User: The target is the IncN plasmid KikA protein from Burkholderia, possibly just one domain of it: MKIRMLSLAAIVLAAAVSGQAEAKDNNDACGAILCLVGEAMGQGGGRACTPYLAKYFAIQVFHHGFSASRTASARRDFLNQCSSGDPAQKSLIDSRYGSKRDGP

The starting nanobody, numbered sequentially along its chain, is: QVQLQESGGGLVEAGGSLRLSCLGSGLLSKMIASGWFRQAPGKEREFVASIYNNNPLTNYADSVKGRFTISRDNAKNTVYLQMSSLKPEDTAVYYCAGLGSKDRLVWGQGTQVTVSS

In silico complex, binder last:
Amino acid sequence: MKIRMLSLAAIVLAAAVSGQAEAKDNNDACGAILCLVGEAMGQGGGRACTPYLAKYFAIQVFHHGFSASRTASARRDFLNQCSSGDPAQKSLIDSRYGSKRDGP
Amino acid sequence: QVQLQESGGGLVEAGGSLRLSCLGSGLLSKMIASGWFRQAPGKEREFVASIYNNNPLTNYADSVKGRFTISRDNAKNTVYLQMSSLKPEDTAVYYCAGLGSKDRLVWGQGTQVTVSS
Repeated sequence: MKIRMLSLAAIVLAAAVSGQAEAKDNNDACGAILCLVGEAMGQGGGRACTPYLAKYFAIQVFHHGFSASRTASARRDFLNQCSSGDPAQKSLIDSRYGSKRDGP
Repeated sequence: QVQLQESGGGLVEAGGSLRLSCLGSGLLSKMIASGWFRQAPGKEREFVASIYNNNPLTNYADSVKGRFTISRDNAKNTVYLQMSSLKPEDTAVYYCAGLGSKDRLVWGQGTQVTVSS
């Protein structure tokens, strides 16, 4: 008597996704906006901002060496993970820091 | 973990004023910054104002500049939003937020502000 294997389709429960508002506002991105605006204005949150600045400037894209344009695009995408963030502040950060390899 | 509690929301006529308060369960003066955000029905939550806790720097959304003032009182562990010249477009749930040093952006539960014409 041959045992026949029945393939049951695995129902992937595509996620009880917790908190759409929380997913829209990445805390690291929101913190980076606050900290980088302060840097751009010559007064920031001080040493406590170091982890937020580090996460932003660690975004570096290389394509036959450092790519300023690809880096700026990736950093813009990161800031947009804070959907609540102010568009004018995001634009200021992009223009001042988006294409720079290292932070201030 | 710091918890934030907003108060001072309510119903007000256009042109009126309200002051929102945000009380922290832990010291707000040890956070990097505090801020206010708002969410109108059917819209995404948006930035309103922020204040750094170690210096006098403040920031405002363009839509509220000149009408709203953010301030803090460290002795009372409270951040305020003074709202003046209120418009029906300011109707929203207002959220206090606090930014900690390690990926700890915390949010209050919100307070409703309704501006009638």

Advisor: Every structure and effect discussed here is predicted, and none comes from a binding measurement.

User: What do N55L, N59Q and D103I do in the first step?

Advisor: They bring a large predicted loss. In the parent, Asn55 in CDR2 hydrogen-bonds to the backbone of target Gly44, which a leucine side chain cannot do. Binder Asn59 is peripheral, and Asp103 in CDR3 sits near the like-charged target Asp28. The variant has no reliable pose, so the cause stays unclear.

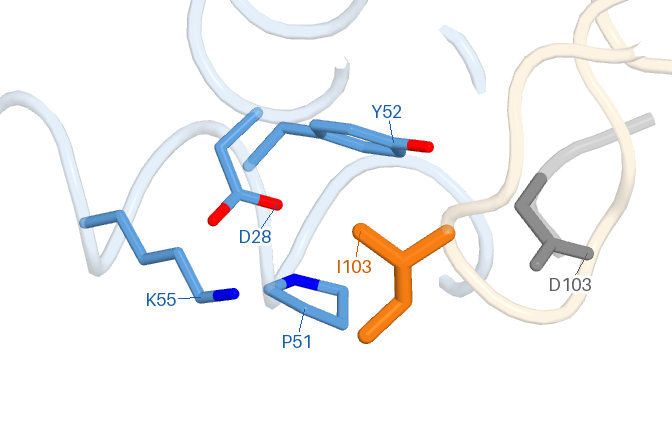
D103I beside target Asp28, Pro51, Tyr52 and Lys55, with the old side chain gray, the new one orange and the target blue. Throughout, dashed lines are the polar contacts of just the one model drawn; the text counts only contacts that most of the models share.

User: What about S101N with L105V, both in CDR3?

Advisor: This variant is much less likely to bind, by the model, and finds no convincing placement. The parent's Ser101 only grazes the target, but its Leu105 rests on target Asn27 and Cys30. A shorter valine may fail to reach that helix.

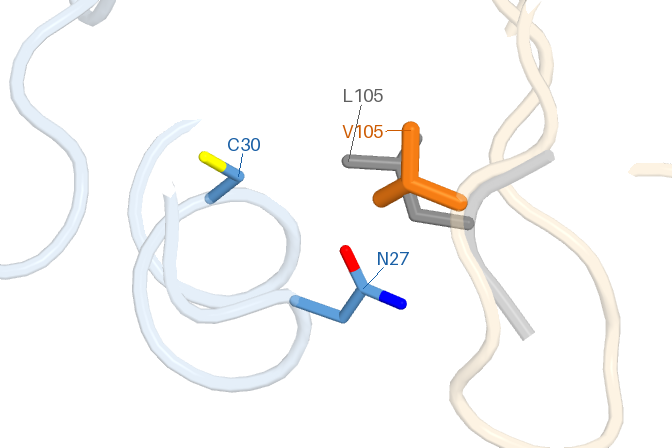
L105V near target Asn27 and Cys30.

User: And I32Q with L99Y?

Advisor: The modelled interaction gets far weaker, leaving no dependable pose. Ile32 in CDR1 lies against target Cys35, Ala48, Cys49 and Tyr52, while Leu99 in CDR3 meets target Gly31, Leu34 and Tyr52. This largely nonpolar surface may suit neither a polar glutamine nor a bulky tyrosine.

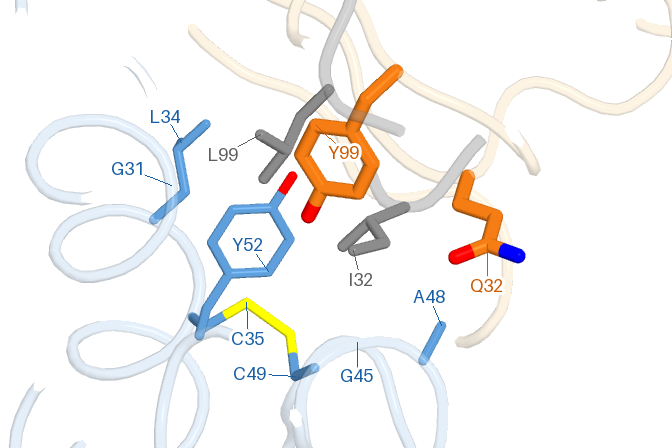
L99Y and I32Q laid onto the parent's pose, near target Leu34, Cys35, Ala48 and Tyr52.

User: How do Y52W, S101T and L105V fare?

Advisor: They are expected to reduce affinity sharply. The binder's own Tyr52, in CDR2, hydrogen-bonds to the backbone of target Leu34 and Gly38, and tryptophan is larger and lacks its hydroxyl. However, the pose is uncertain, and both the change at 101 and the shortening at 105 recall the second step, so tryptophan may not be responsible.

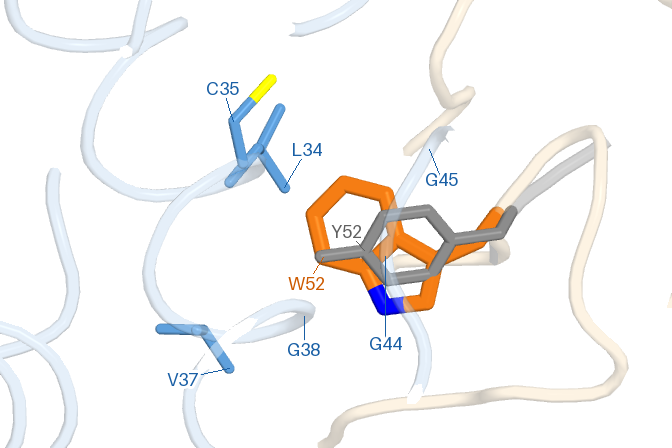
Y52W superimposed on the parent's pose, near target Leu34, Val37 and Gly38.

User: What happens with N55T and L57M in CDR2?

Advisor: The predicted loss is large. Binder Met57 adds target Val37 to leucine's contact with Met41. Binder Thr55 leans on target Gln43 but gives up the hydrogen bond to Gly44, and binder Tyr52 loses its bond to target Gly38. The added packing apparently does not repay those backbone bonds.

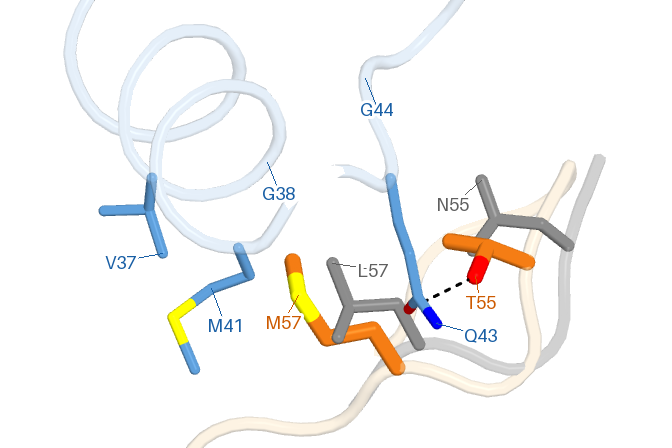
L57M and N55T with target Val37, Met41, Gln43 and Gly44.

User: Does Y52F with G100D change much?

Advisor: Yes, the modelled interaction gets much weaker. Phenylalanine lies against target Gly38 and Gly45 but has no hydroxyl to make the tyrosine's two hydrogen bonds. Binder Asp100 keeps glycine's backbone bond to target Tyr52. The binder also loses Ile32's contact with target Cys35 and Asn55's bond to target Gly44. The missing hydroxyl is a plausible cause, though not an isolated one.

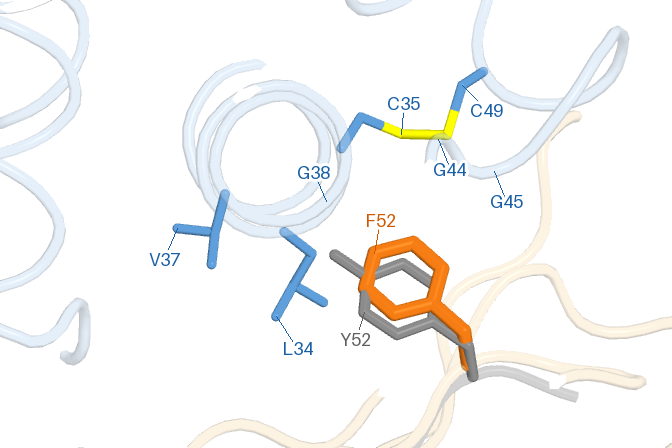
Y52F among target Leu34, Gly38 and Gly45.

User: What comes of A33L and G100L?

Advisor: Binding becomes far less likely, by the model. Leu33 in CDR1 reaches target Leu34, where alanine had no lasting contact, but binder Leu100 loses glycine's backbone bond to target Tyr52. Binder Leu57 picks up Gln43, while contacts with target Cys30, Cys35 and Gly44 disappear. The added bulk may unsettle the surrounding loops.

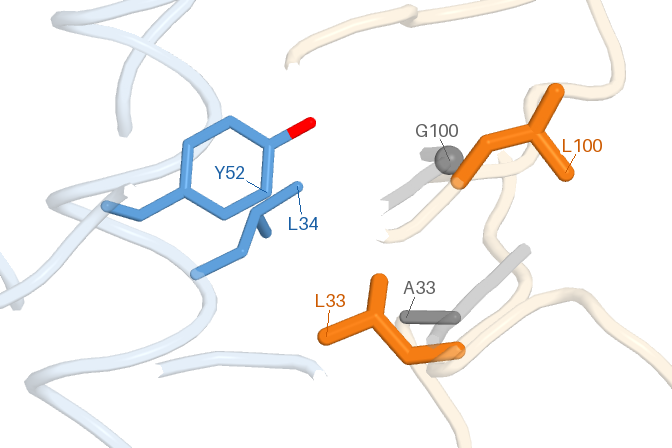
G100L and A33L beside target Leu34 and Tyr52.

User: How about D103P with L105F?

Advisor: This is a predicted gain, and the variant becomes the parent. Binder Pro103 removes the negative charge near target Asp28, nestles against Ala48 and Pro51, and keeps the backbone bond to target Tyr52. Binder Phe105 extends leucine's coverage of Asn27 and Cys30 to Gly31 and Leu34, and its backbone bonds to target Asn27 and Tyr52. Glycine leaves a helix face open, which probably suits a flat ring.

Elsewhere, binder Ala33, Leu57 and Trp107 gain contacts, while Ile32 loses target Cys35, Cys49 and Tyr52. Neither mutation can be credited alone.

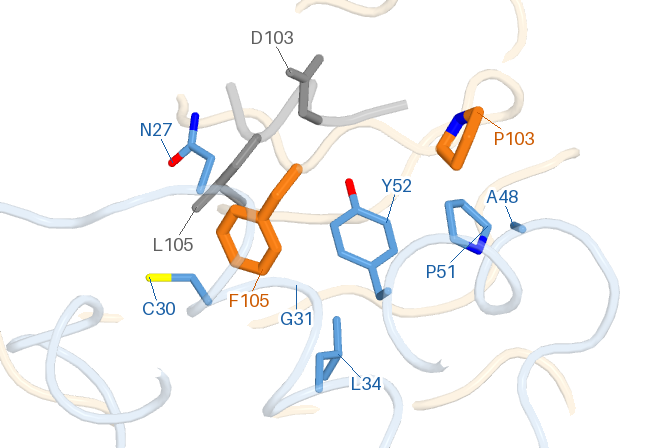
L105F and D103P against target Asn27, Cys30, Gly31, Leu34, Ala48, Pro51 and Tyr52.

User: On that parent, what do I32F and Y52S do?

Advisor: They are expected to reduce affinity greatly. Serine is too short to replace the binder tyrosine's packing and hydrogen bonds at target Leu34 and Gly38, and only brushes Gln43. Binder Phe32 keeps target Ala48 but loses Gly45. The pose shifts, and hydrogen bonds to target Ser84 and Asn27 go too, suggesting that the tyrosine helps seat the whole nanobody.

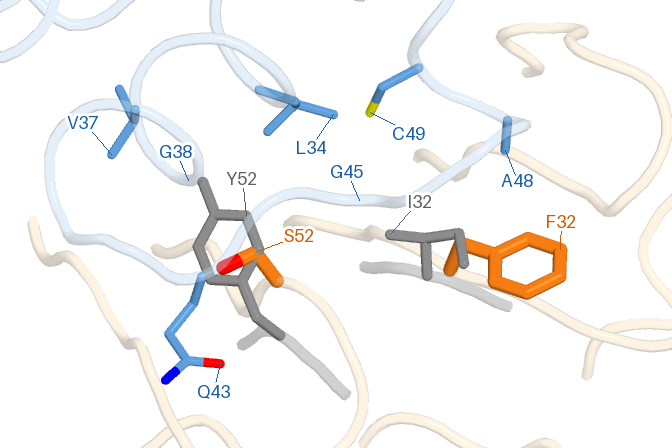
Y52S and I32F near target Leu34, Gly38, Gln43, Gly45 and Ala48.

User: And I32V with S50R?

Advisor: The model predicts a large loss. Arg50 in CDR2 gains packing on target Leu34 and a hydrogen bond to Gln89, both of which serine hardly reached. But the smaller binder Val32 only skims target Gly45 and Ala48, and binder Leu57 leaves Gln43. Thinner packing at 32, or the cost of burying an arginine, could outweigh the new bond.

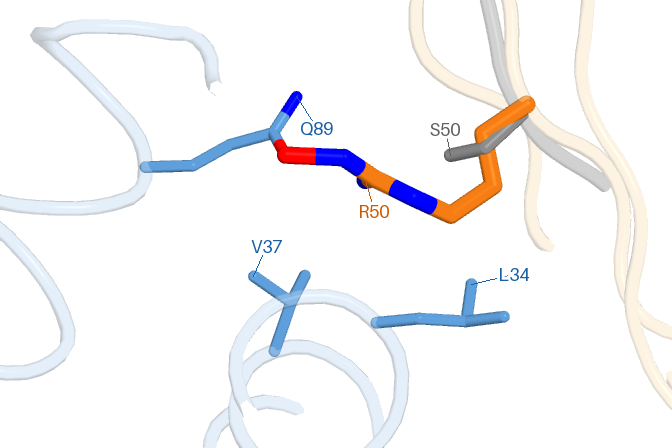
S50R with target Leu34, Val37 and Gln89.

User: What is the effect of L57T and F105L?

Advisor: The modelled interaction weakens a great deal. Going back to leucine at 105 keeps that position's backbone bonds but uncovers target Gly31 and Leu34. Binder Pro103 loses its bond to target Tyr52, and Trp107 leaves target Asp25. Binder Thr57 retains target Met41 but not Gln43. This fits a need for the ring at 105, though threonine could contribute.

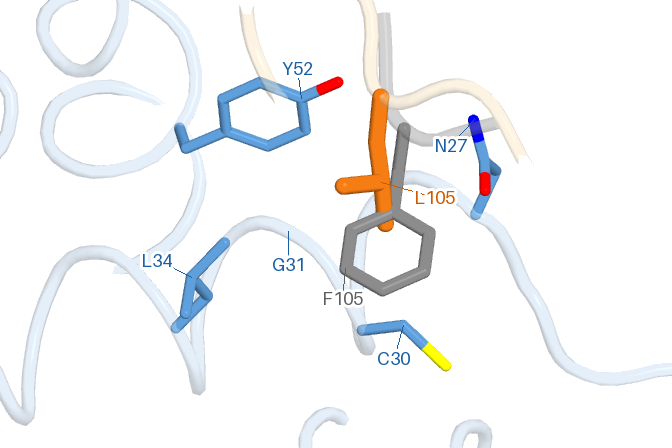
F105L beside target Asn27, Cys30, Gly31 and Leu34.

User: What if L57T is paired with Y52F?

Advisor: That variant is much less likely to bind, by the model. Binder Phe52 still sits on target Leu34 and Gly38, and adds Gly45, but both hydrogen bonds are gone. Binder Thr57 touches target Gln43 and loses Met41. With the ring's packing preserved, the hydroxyl is again a suspect.

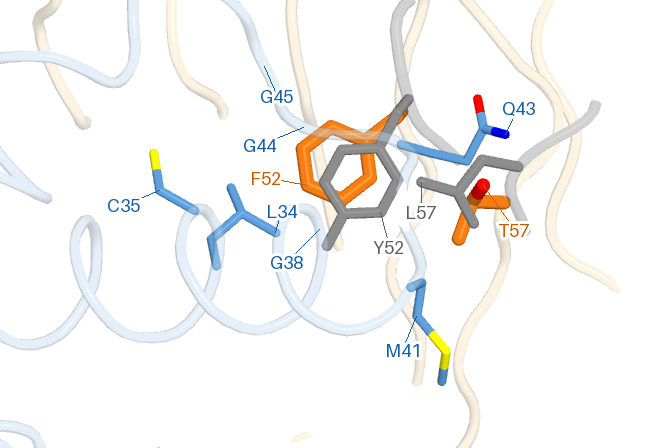
Y52F and L57T with target Leu34, Gly38, Met41, Gln43 and Gly45.

User: How do N54V and L99E turn out?

Advisor: They give a large predicted loss, with no trustworthy pose. Asn54 in CDR2 has no persistent contact in the parent, whereas binder Leu99 lies against target Tyr52. Glutamate would bring a charge to a nonpolar patch, which seems the likelier problem.

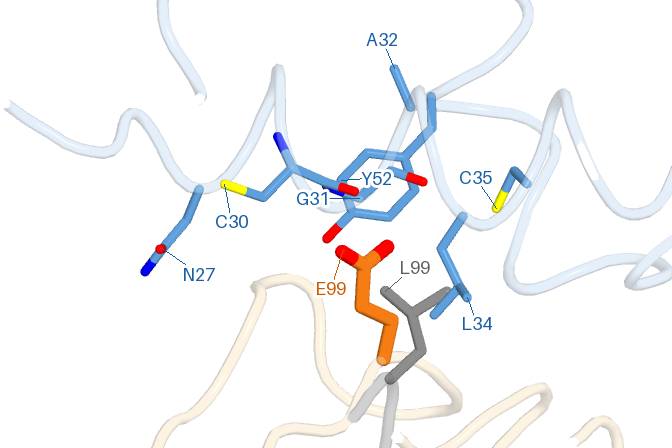
L99E laid onto the parent's pose, near target Gly31, Leu34 and Tyr52.

User: What about S34V with L57T?

Advisor: The pair is expected to enhance affinity and is carried forward. Binder Val34 just reaches target Leu34, where serine had no stable contact. Binder Thr57 keeps target Met41 and drops Gln43, and Phe105 gains packing on target Tyr52. These small changes do not clearly explain the gain. Still, threonine is tolerated here, which points to F105L and Y52F as the trouble in its earlier pairings.

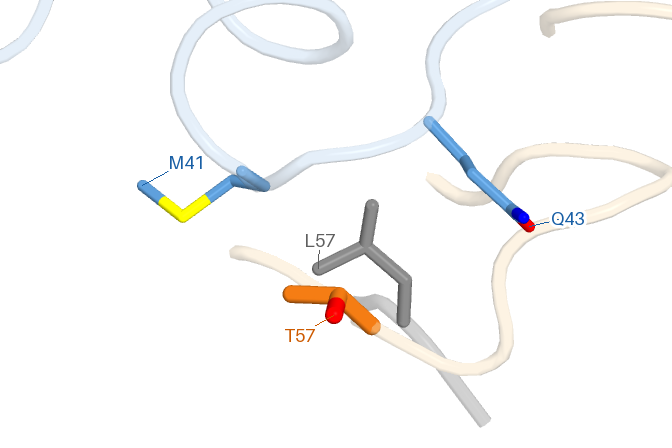
L57T next to target Met41 and Gln43.

User: From there, what do Y52F and F105I do?

Advisor: The modelled interaction becomes far weaker, and no pose can be trusted. The mutations remove both the hydroxyl that bonds to target Leu34 and Gly38 and the ring spanning target Asn27 to Leu34. Either could matter, and every variant with Y52F so far has fared much worse than its parent.

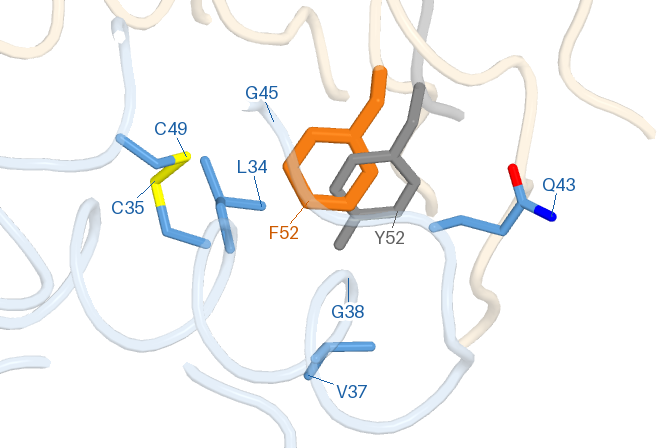
Y52F near target Leu34, Val37 and Gly38.

User: And I32F, N55R and K102S together?

Advisor: They yield a predicted gain and are kept. Binder Phe32 gives up target Ala48 and spreads across Gln43, Gly44, Gly45 and Cys49, where the glycine-rich loop probably leaves room for a ring. Binder Arg55 bonds to target Gln43 through its own backbone, so there is no sign that its charge helps. Binder Ser102 grazes target Ala48, where lysine made no steady contact.

Binder Tyr52 loses its bond to target Gly38 but gains packing on Val37 and Gln43, and Arg45 adds a backbone bond to target Ser84. Binder Leu99 and Phe105 each shed a contact. No mutation is isolated, but the result suggests that I32F's earlier loss owed more to Y52S.

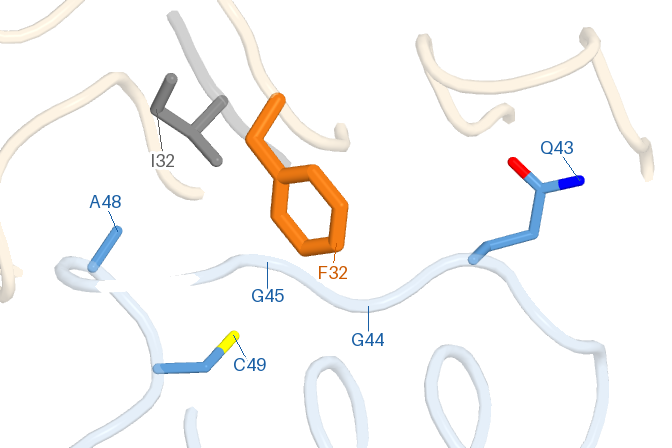
I32F against target Gln43, Gly44, Gly45, Ala48 and Cys49.

User: Which design is best overall?

Advisor: This last one, which carries I32F, S34V, N55R, L57T, K102S, D103P and L105F. It has a confidently modelled interface and is far more likely to bind than the start, by the model. Its sequence is: QVQLQESGGGLVEAGGSLRLSCLGSGLLSKMFAVGWFRQAPGKEREFVASIYNNRPTTNYADSVKGRFTISRDNAKNTVYLQMSSLKPEDTAVYYCAGLGSSPRFVWGQGTQVTVSS

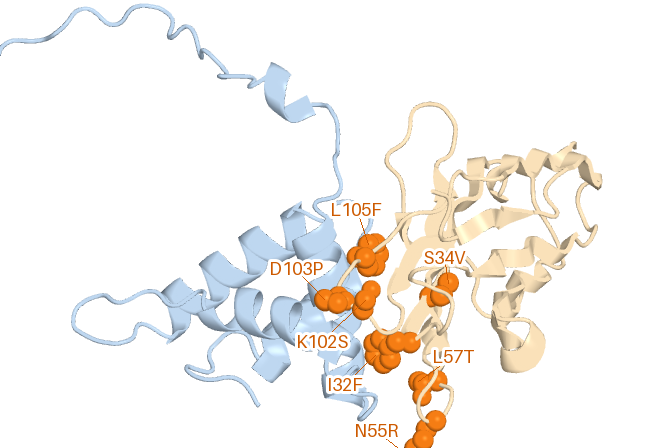
The whole final complex, with the target pale blue, the binder pale orange and side chains that differ from the start as orange spheres.

User: What does this target want from a binder?

Advisor: The predictions favor covering the helix around target Leu34 with rings and nonpolar side chains: tyrosine at binder 52, with its hydroxyl on the helix backbone, leucine at 99 and phenylalanine at 105. Proline at 103 suits target Ala48 and Pro51. The target's Gln43 to Gly45 loop takes a phenylalanine at binder 32 and hydrogen bonds from 54, 55 and 57, with Thr57 and Asn59 resting on target Met41.

The framework contributes too, although no step varies it. Binder Arg45 forms a salt bridge with target Asp25, Phe37, Arg45 and Phe47 hold target Ser84, and Trp107 meets target Asp25 and Asn27.

As inferences from combined mutations, the predictions argue against replacing binder Tyr52, shrinking 105, making 32 smaller or polar, putting a charge or tyrosine at 99, enlarging Gly100, or placing an acid near target Asp28.